Minibinder edits at a helical site on RidA

The site posed a problem of mixed chemistry: a binder had to cover small and hydrophobic side chains on two helices while accommodating the acidic and basic groups around them. The target was the enamine deaminase RidA (YjgF/YER057c/UK114 family) from Betaproteobacteria, and the binder was an 87-residue helical minibinder. All complexes were modeled, so every structure and binding outcome here is a prediction, not a measurement.

Target sequence: MTVQFPTPEGLARGSYSHVAVVAGGRTLYVSGQVAVDASGKVVGATFAEQAEKVFDNLQAALAAGGAEFRHVVKLNTYVRDLTSAKVALLREIRARRFGGHLPASTLVGTPALVHENMMLEVEAVAVVE

Starting binder: MTLREKIKEISERAKGLKDLIEFLEYMEAVVNYEQEKGGKFTKKDLETLAKRLYKLADELYKDDKEKAKEFKKALKEYVEFIKSKLN

Folding the sequences together gives this model.
Amino acid sequence: MTVQFPTPEGLARGSYSHVAVVAGGRTLYVSGQVAVDASGKVVGATFAEQAEKVFDNLQAALAAGGAEFRHVVKLNTYVRDLTSAKVALLREIRARRFGGHLPASTLVGTPALVHENMMLEVEAVAVVE
Amino acid sequence: MTLREKIKEISERAKGLKDLIEFLEYMEAVVNYEQEKGGKFTKKDLETLAKRLYKLADELYKDDKEKAKEFKKALKEYVEFIKSKLN
Repeated sequence: MTVQFPTPEGLARGSYSHVAVVAGGRTLYVSGQVAVDASGKVVGATFAEQAEKVFDNLQAALAAGGAEFRHVVKLNTYVRDLTSAKVALLREIRARRFGGHLPASTLVGTPALVHENMMLEVEAVAVVE
Repeated sequence: MTLREKIKEISERAKGLKDLIEFLEYMEAVVNYEQEKGGKFTKKDLETLAKRLYKLADELYKDDKEKAKEFKKALKEYVEFIKSKLN
């Protein structure tokens, strides 16, 4: 298995990779994670609280497939009422949780999630040996 | 005084700072999360987090240095409050 994150010509640099190139390995497709507890109840009264729970749930889902955050090659983040402050805070959360690992990334606003109390959703693709 | 009560106090005094409450709530969430995992969040960890947030504040208010300074002053107040609660 090889995983490479080449720097494309002519594209601006960011706090993410533009491309992940994967050869071999076992691929994990991780369902979108939201801020719910084991009973399915939405938890977290603030965006920050829900974001922490979302990344905890993502970590648990990755672990079920034998992966850690360092194995993530693509991250998709969907945020209700996206603002520049929320973008900045999500960068901070990723830096803290992923360390120096920069997967390919999409971060967008969305008008709705499956329940009105959900503030964000994160899905991932990971690759392990 | 709780972390949440201090957020309310700071936010009421700085109503003109649109994104301040989001950053204060994030600091609270990180502290609570790390303490829930066994209380290993030190004053040094808090200072590292604070430096990252100060940089984000400068980026967020790059076109208004007076607001960036006011924003960071409010963040620093909360940092000192949290420090008083850590061992």

Each variant was built on the parent, the best design up to that point, and compared with it. All edited residues belonged to the binder.

The first variant combined Ala29 to Ser with Leu60 to Thr. Ala29, in the binder's second helix, lay against the target's Ala48 and Glu49, and Leu60, in the third, met its Ser84. The predicted binding call was a large loss. No reliable pose emerged, perhaps because both edits put hydroxyls where nonpolar groups had rested.

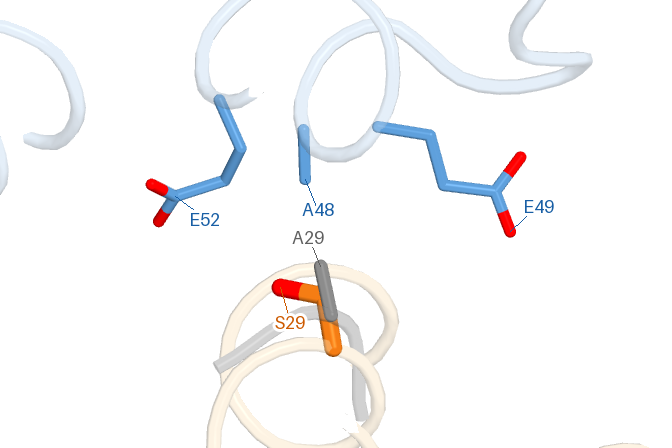
Ala29 to Ser near target Ala48, Glu49 and Glu52, with the old side chain gray, the new one orange and target residues blue. Only one of the repeated predictions is pictured each time, with dashes for its possible hydrogen bonds; the text counts only contacts that most of the models share.

Glu28 to Asp came with Leu49 to Ala. Glu28 sat near a like charge, the target's Glu49, while Leu49 only grazed its Glu92. After these edits, the binder was predicted to bind far more loosely. Its placement became uncertain. Aspartate kept the repulsive charge, and losing leucine may have weakened the binder's own packing.

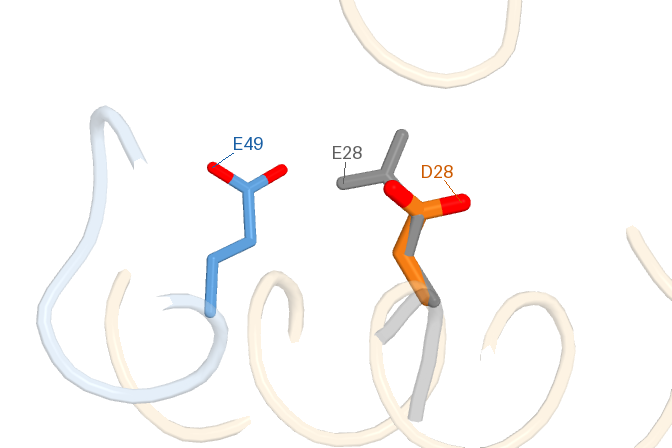
Glu28 to Asp beside target Glu49.

Another variant carried Glu22 to Leu and Arg52 to Met. Glu22 touched the target's Lys86, and Arg52 formed a salt bridge with its Glu92. The modeled complex appeared much less stable than the parent's. Leu22 reached the target's Phe47, Ala85, Lys86 and Leu89, but Met52 could not keep the bridge, and the binder's Tyr26 and Tyr33 lost their hydrogen bonds. Those polar losses probably outweighed the added packing and a new bridge from binder Arg4 to target Glu49.

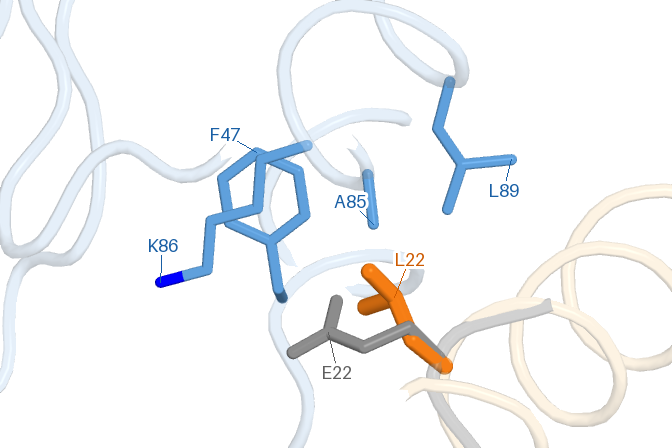
Glu22 to Leu among target Phe47, Ala85, Lys86 and Leu89.

Asp19 to Glu lengthened a loop residue resting on the target's Ala85, and Lys44 to Glu reversed a charge with no lasting target contact. The pair was expected to lower affinity. Glu19 still met Ala85 and Glu44 stayed clear, so the contacts did not explain the result.

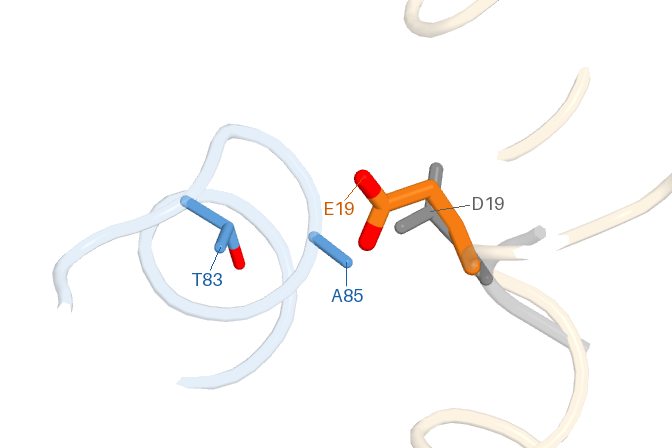
Asp19 to Glu near target Thr83 and Ala85.

Leu56 to Arg was paired with Leu60 to Ile. Leu56 covered the target's Ala88 and Glu92, and Leu60 met its Ser84. The computed call on binding was a loss. Ile60 kept its contact, while Arg56 bridged to Glu92 but also approached the target's positive Arg91. That repulsion, and the loss of binder Tyr26's hydrogen bond to Glu92, may have offset the bridge.

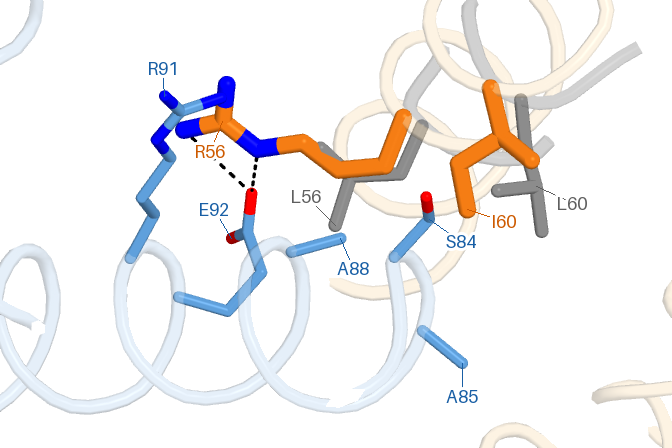
Leu56 to Arg and Leu60 to Ile with target Ser84, Ala85, Ala88, Arg91 and Glu92.

Glu22 to Gln and Glu25 to Lys replaced two acids that touched the target's Lys86 and Thr46, respectively. The binder was then predicted to hold far more loosely. It found no dependable position, possibly because this stretch had become more positive near Lys86.

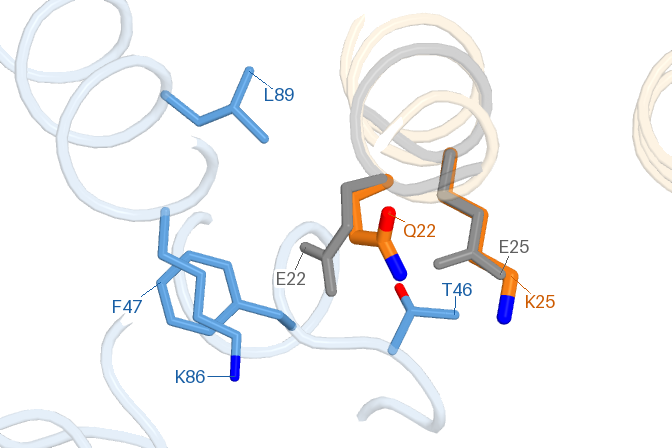
Glu22 to Gln and Glu25 to Lys, overlaid on the parent's pose, with target Thr46, Phe47, Lys86 and Leu89.

Tyr26 to Ser accompanied Leu53 to Phe. Tyr26 spanned the target's Ala48, Leu89, Glu92 and Ile93 and hydrogen-bonded to its Glu92 and Arg96, whereas Leu53 just brushed Leu89. The modeled complex appeared less stable than the parent's. Ser26 retained only Leu89, which the binder's Phe23 no longer touched. Phe53 reached Glu92, but apparently could not replace a ring that covered hydrophobic surface and offered a hydroxyl at its edge.

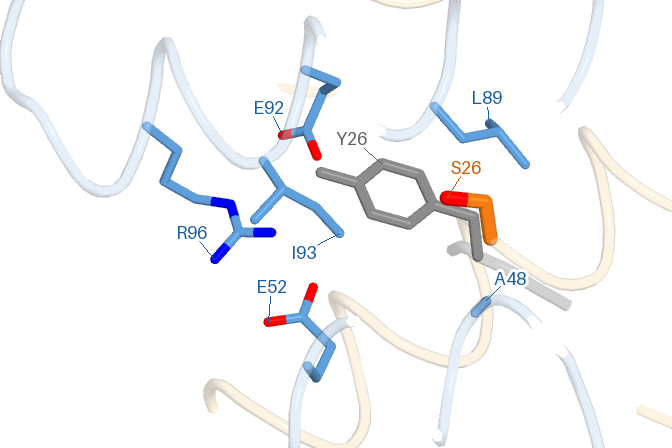
Tyr26 to Ser with target Ala48, Glu52, Leu89, Glu92, Ile93 and Arg96.

Tyr33 to Asn and Arg52 to Ser shortened two side chains. Tyr33 hydrogen-bonded to the target's Asp56 and leaned on its Arg97, and Arg52 bridged to its Glu92. These edits were expected to raise affinity, and the variant became the parent. Asn33 hydrogen-bonded to the target's Glu52 and Asp56, Ser52 stayed against Glu92, and the binder's Lys37 gained a salt bridge to Asp56, though near Arg97. Compact polar groups may have suited these acids, but neither edit was tested alone.

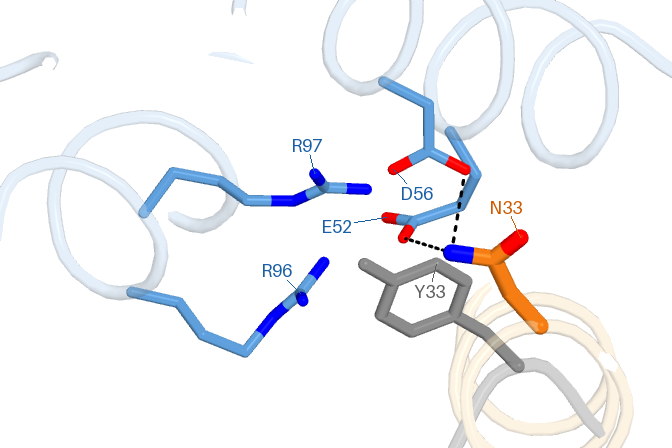
Tyr33 to Asn with target Glu52, Asp56, Arg96 and Arg97.

Glu59 to Arg, Leu60 to His and Phe71 to Ala came together. In the parent, Glu59 bridged to the target's Arg91, Leu60 touched its Ser84 and Ala85, and Phe71 had no steady target contact. The predicted call was a gain, and all three edits were carried forward. His60 kept both contacts, but Arg59 now faced a like charge and binder Asn33 lost its bond to target Glu52. The contacts offered no clear explanation for the gain.

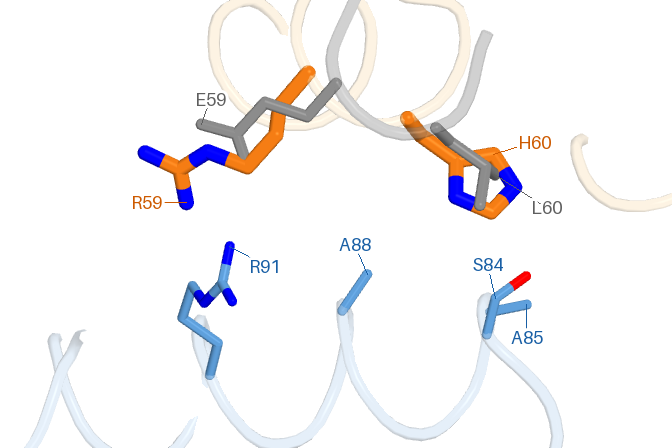
Leu60 to His and Glu59 to Arg with target Ser84, Ala85, Ala88 and Arg91.

The next variant held Glu22 to Arg, Tyr26 to His and Ser52 to Gly. Glu22 now only skimmed the target around Lys86, Tyr26 covered its hydrophobic patch and bonded to its Arg96, and Ser52 hydrogen-bonded to its Glu92. Binding was predicted to be far looser. The model gave no trustworthy arrangement. A smaller ring, a positive charge near Lys86 and a helix-weakening glycine were all plausible causes.

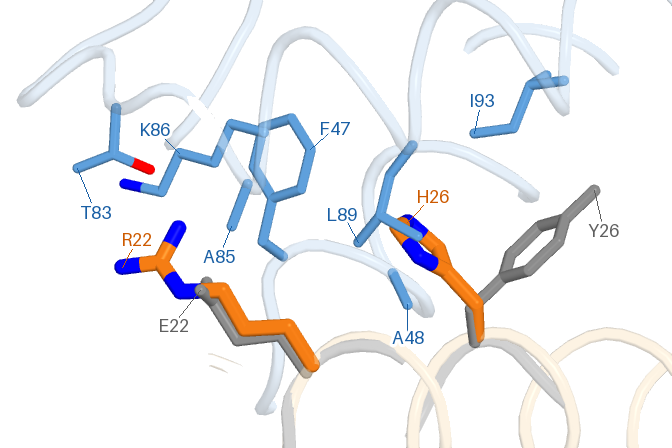
Tyr26 to His and Glu22 to Arg, overlaid on the parent's pose, with target residues including Ala48, Lys86, Leu89 and Ile93.

Asp19 to Glu and Leu53 to Phe returned alongside Ala29 to Arg. Asp19 rested on the target's Ala85, Ala29 met its Ala48 and Glu49, and Leu53 made no regular contact. The computed complex appeared far less stable than the parent's. The pose was unresolved. Arginine could in principle pair with Glu49, but probably lacked room.

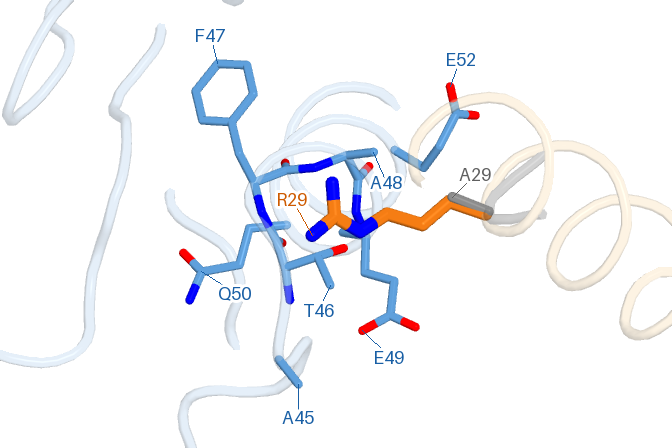
Ala29 to Arg, overlaid on the parent's pose, with target residues including Ala48, Glu49 and Glu52.

Ala29 to Phe was combined with Leu56 to Lys, changing the residues against the target's Ala48 and Glu49 and against its Ala88 and Glu92. This was expected to lower affinity sharply. No convincing complex formed in the model. The ring may have crowded the target helix, and lysine may have been repelled by the target's Arg91.

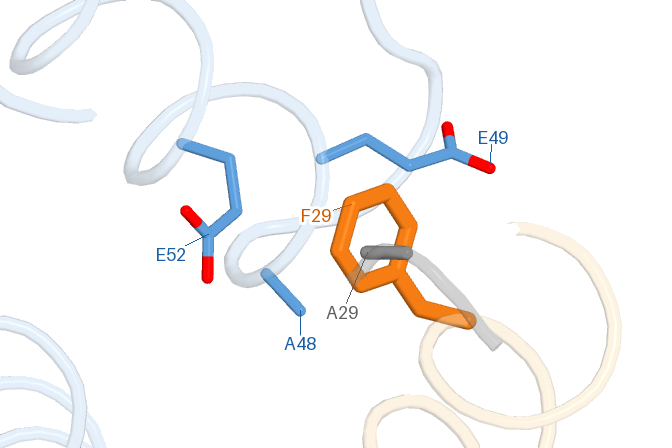
Ala29 to Phe with target Ala48, Glu49 and Glu52.

Ala29 to Glu and Ser52 to Glu replaced the methyl beside the target's Ala48 and Glu49 and the hydroxyl bonded to its Glu92. The predicted call was a large loss. The binder could not be placed reliably. Both edits set acids beside target acids, making repulsion a likely contributor.

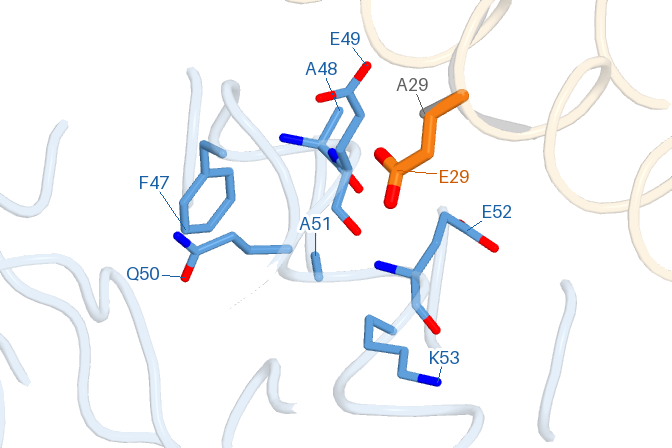
Ala29 to Glu, overlaid on the parent's pose, with target residues including Ala48, Glu49 and Glu52.

Arg4 to Leu, Glu28 to Arg and Leu56 to Met followed. Arg4, in the first helix, grazed the target's Thr46, Glu28 lay near its Glu49, and Leu56 covered its Ala88 and Glu92. With these edits, the binder was predicted to bind much more loosely. Its position was uncertain, leaving the cause unclear, since arginine at 28 should have relieved a repulsion.

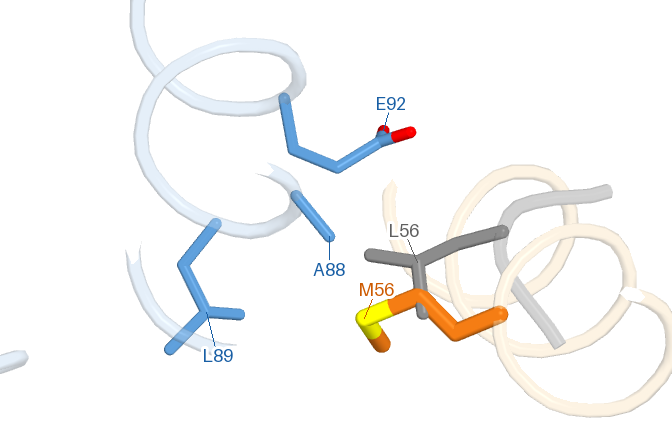
Leu56 to Met, overlaid on the parent's pose, with target Ala88, Leu89 and Glu92.

Glu22 to Ile, Asn33 to Val and Leu56 to Thr introduced branched side chains. Glu22 lightly touched the target around Lys86, Asn33 bonded to its Asp56, and Leu56 lay over its Ala88 and Glu92. The modeled complex appeared about as stable as the parent's, and the parent was kept. Ile22 settled against the target's Ala85, Lys86 and Leu89, and Thr56 hydrogen-bonded to Glu92. Val33 lost the bond to Asp56 and the binder's Phe23 and Tyr26 gave up some packing, so gains and losses seemed to cancel.

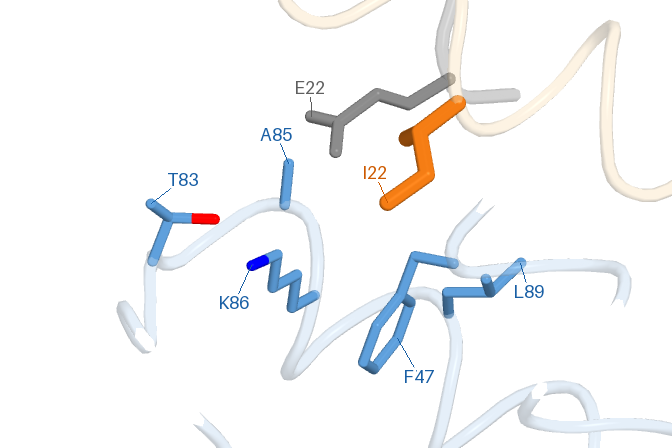
Glu22 to Ile with target Phe47, Thr83, Ala85, Lys86 and Leu89.

Ala14 to Tyr was paired with Leu56 to Met. Ala14 lay in a loop without steady target contact, and Leu56 met the target's Ala88 and Glu92. The edits were expected to raise affinity, and this variant became the parent. Tyr14 stayed off the target, while Met56 kept leucine's partners. Flexible methionine may have fitted better, though the contacts did not show why. Its presence here suggested that the earlier loss with Met56 owed more to the edits at 4 and 28.

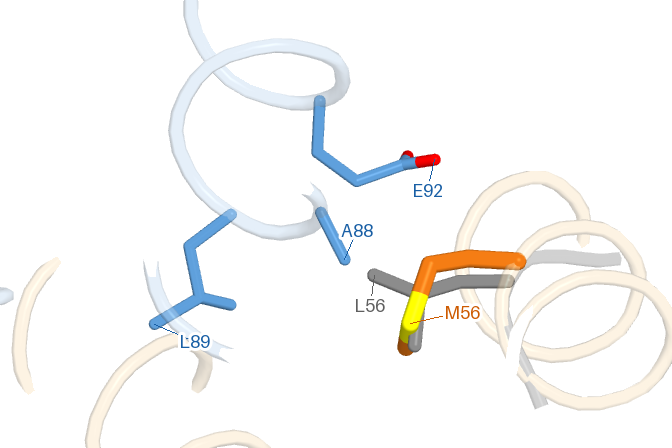
Leu56 to Met with target Ala88, Leu89 and Glu92.

Ala29 to Ser was tried with Thr48 to Ser and Ala71 to Phe. Only Ala29 touched the target steadily, at Ala48 and Glu49. The predicted binding call was a large loss. No credible pose remained, as with every other replacement of Ala29. That pattern suggested a close fit around the methyl group, although other edits always came along.

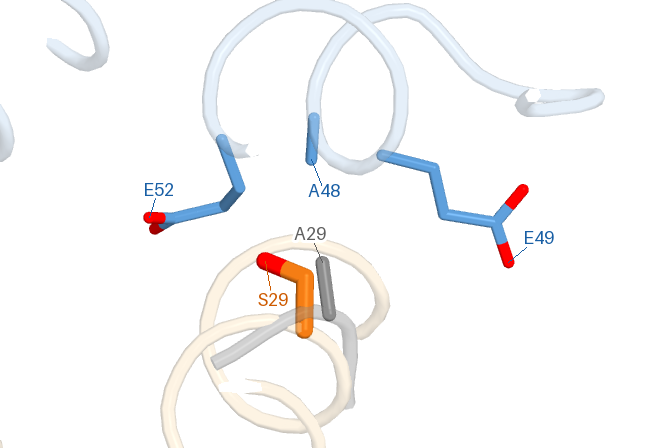
Ala29 to Ser with target Ala48, Glu49 and Glu52.

The best design carried Tyr14, Asn33, Ser52, Met56, Arg59, His60 and Ala71. Its modeled interface was confident, and it was predicted to bind far better than the starting binder.

Final binder: MTLREKIKEISERYKGLKDLIEFLEYMEAVVNNEQEKGGKFTKKDLETLAKSLYKMADRHYKDDKEKAKEAKKALKEYVEFIKSKLN

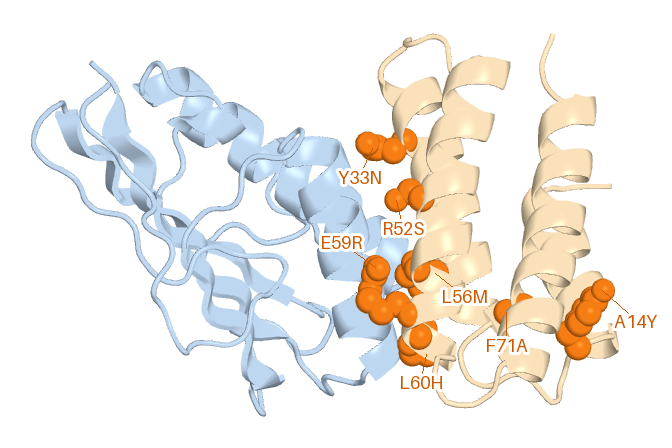
The final complex, with the target pale blue, the binder pale orange and side chains that differ from the start as orange spheres.

The predictions favored an aromatic center on the binder's second helix: Phe23 over the target's Ala85 and Leu89, and Tyr26 across its Ala48, Leu89 and Ile93 with a hydrogen bond to Arg96. Beside them, binder position 29 was best left as alanine, and Asn33 and Lys37 supplied polar partners for the target's Asp56. On the third helix, the favored set was a small hydrogen-bonding serine at 52 facing target Glu92, methionine at 56 over target Ala88, and histidine at 60 against target Ser84 and Ala85. Binder Arg59 also bridged to Glu92 in the final model, despite the nearby Arg91.

The predictions disfavored variants that replaced Ala29, shrank Tyr26, put a positive side chain at 56 or set new acids against the target's Glu49 and Glu92. Because edits always came in groups, these preferences remained inferences, with the repeated result at position 29 the best supported.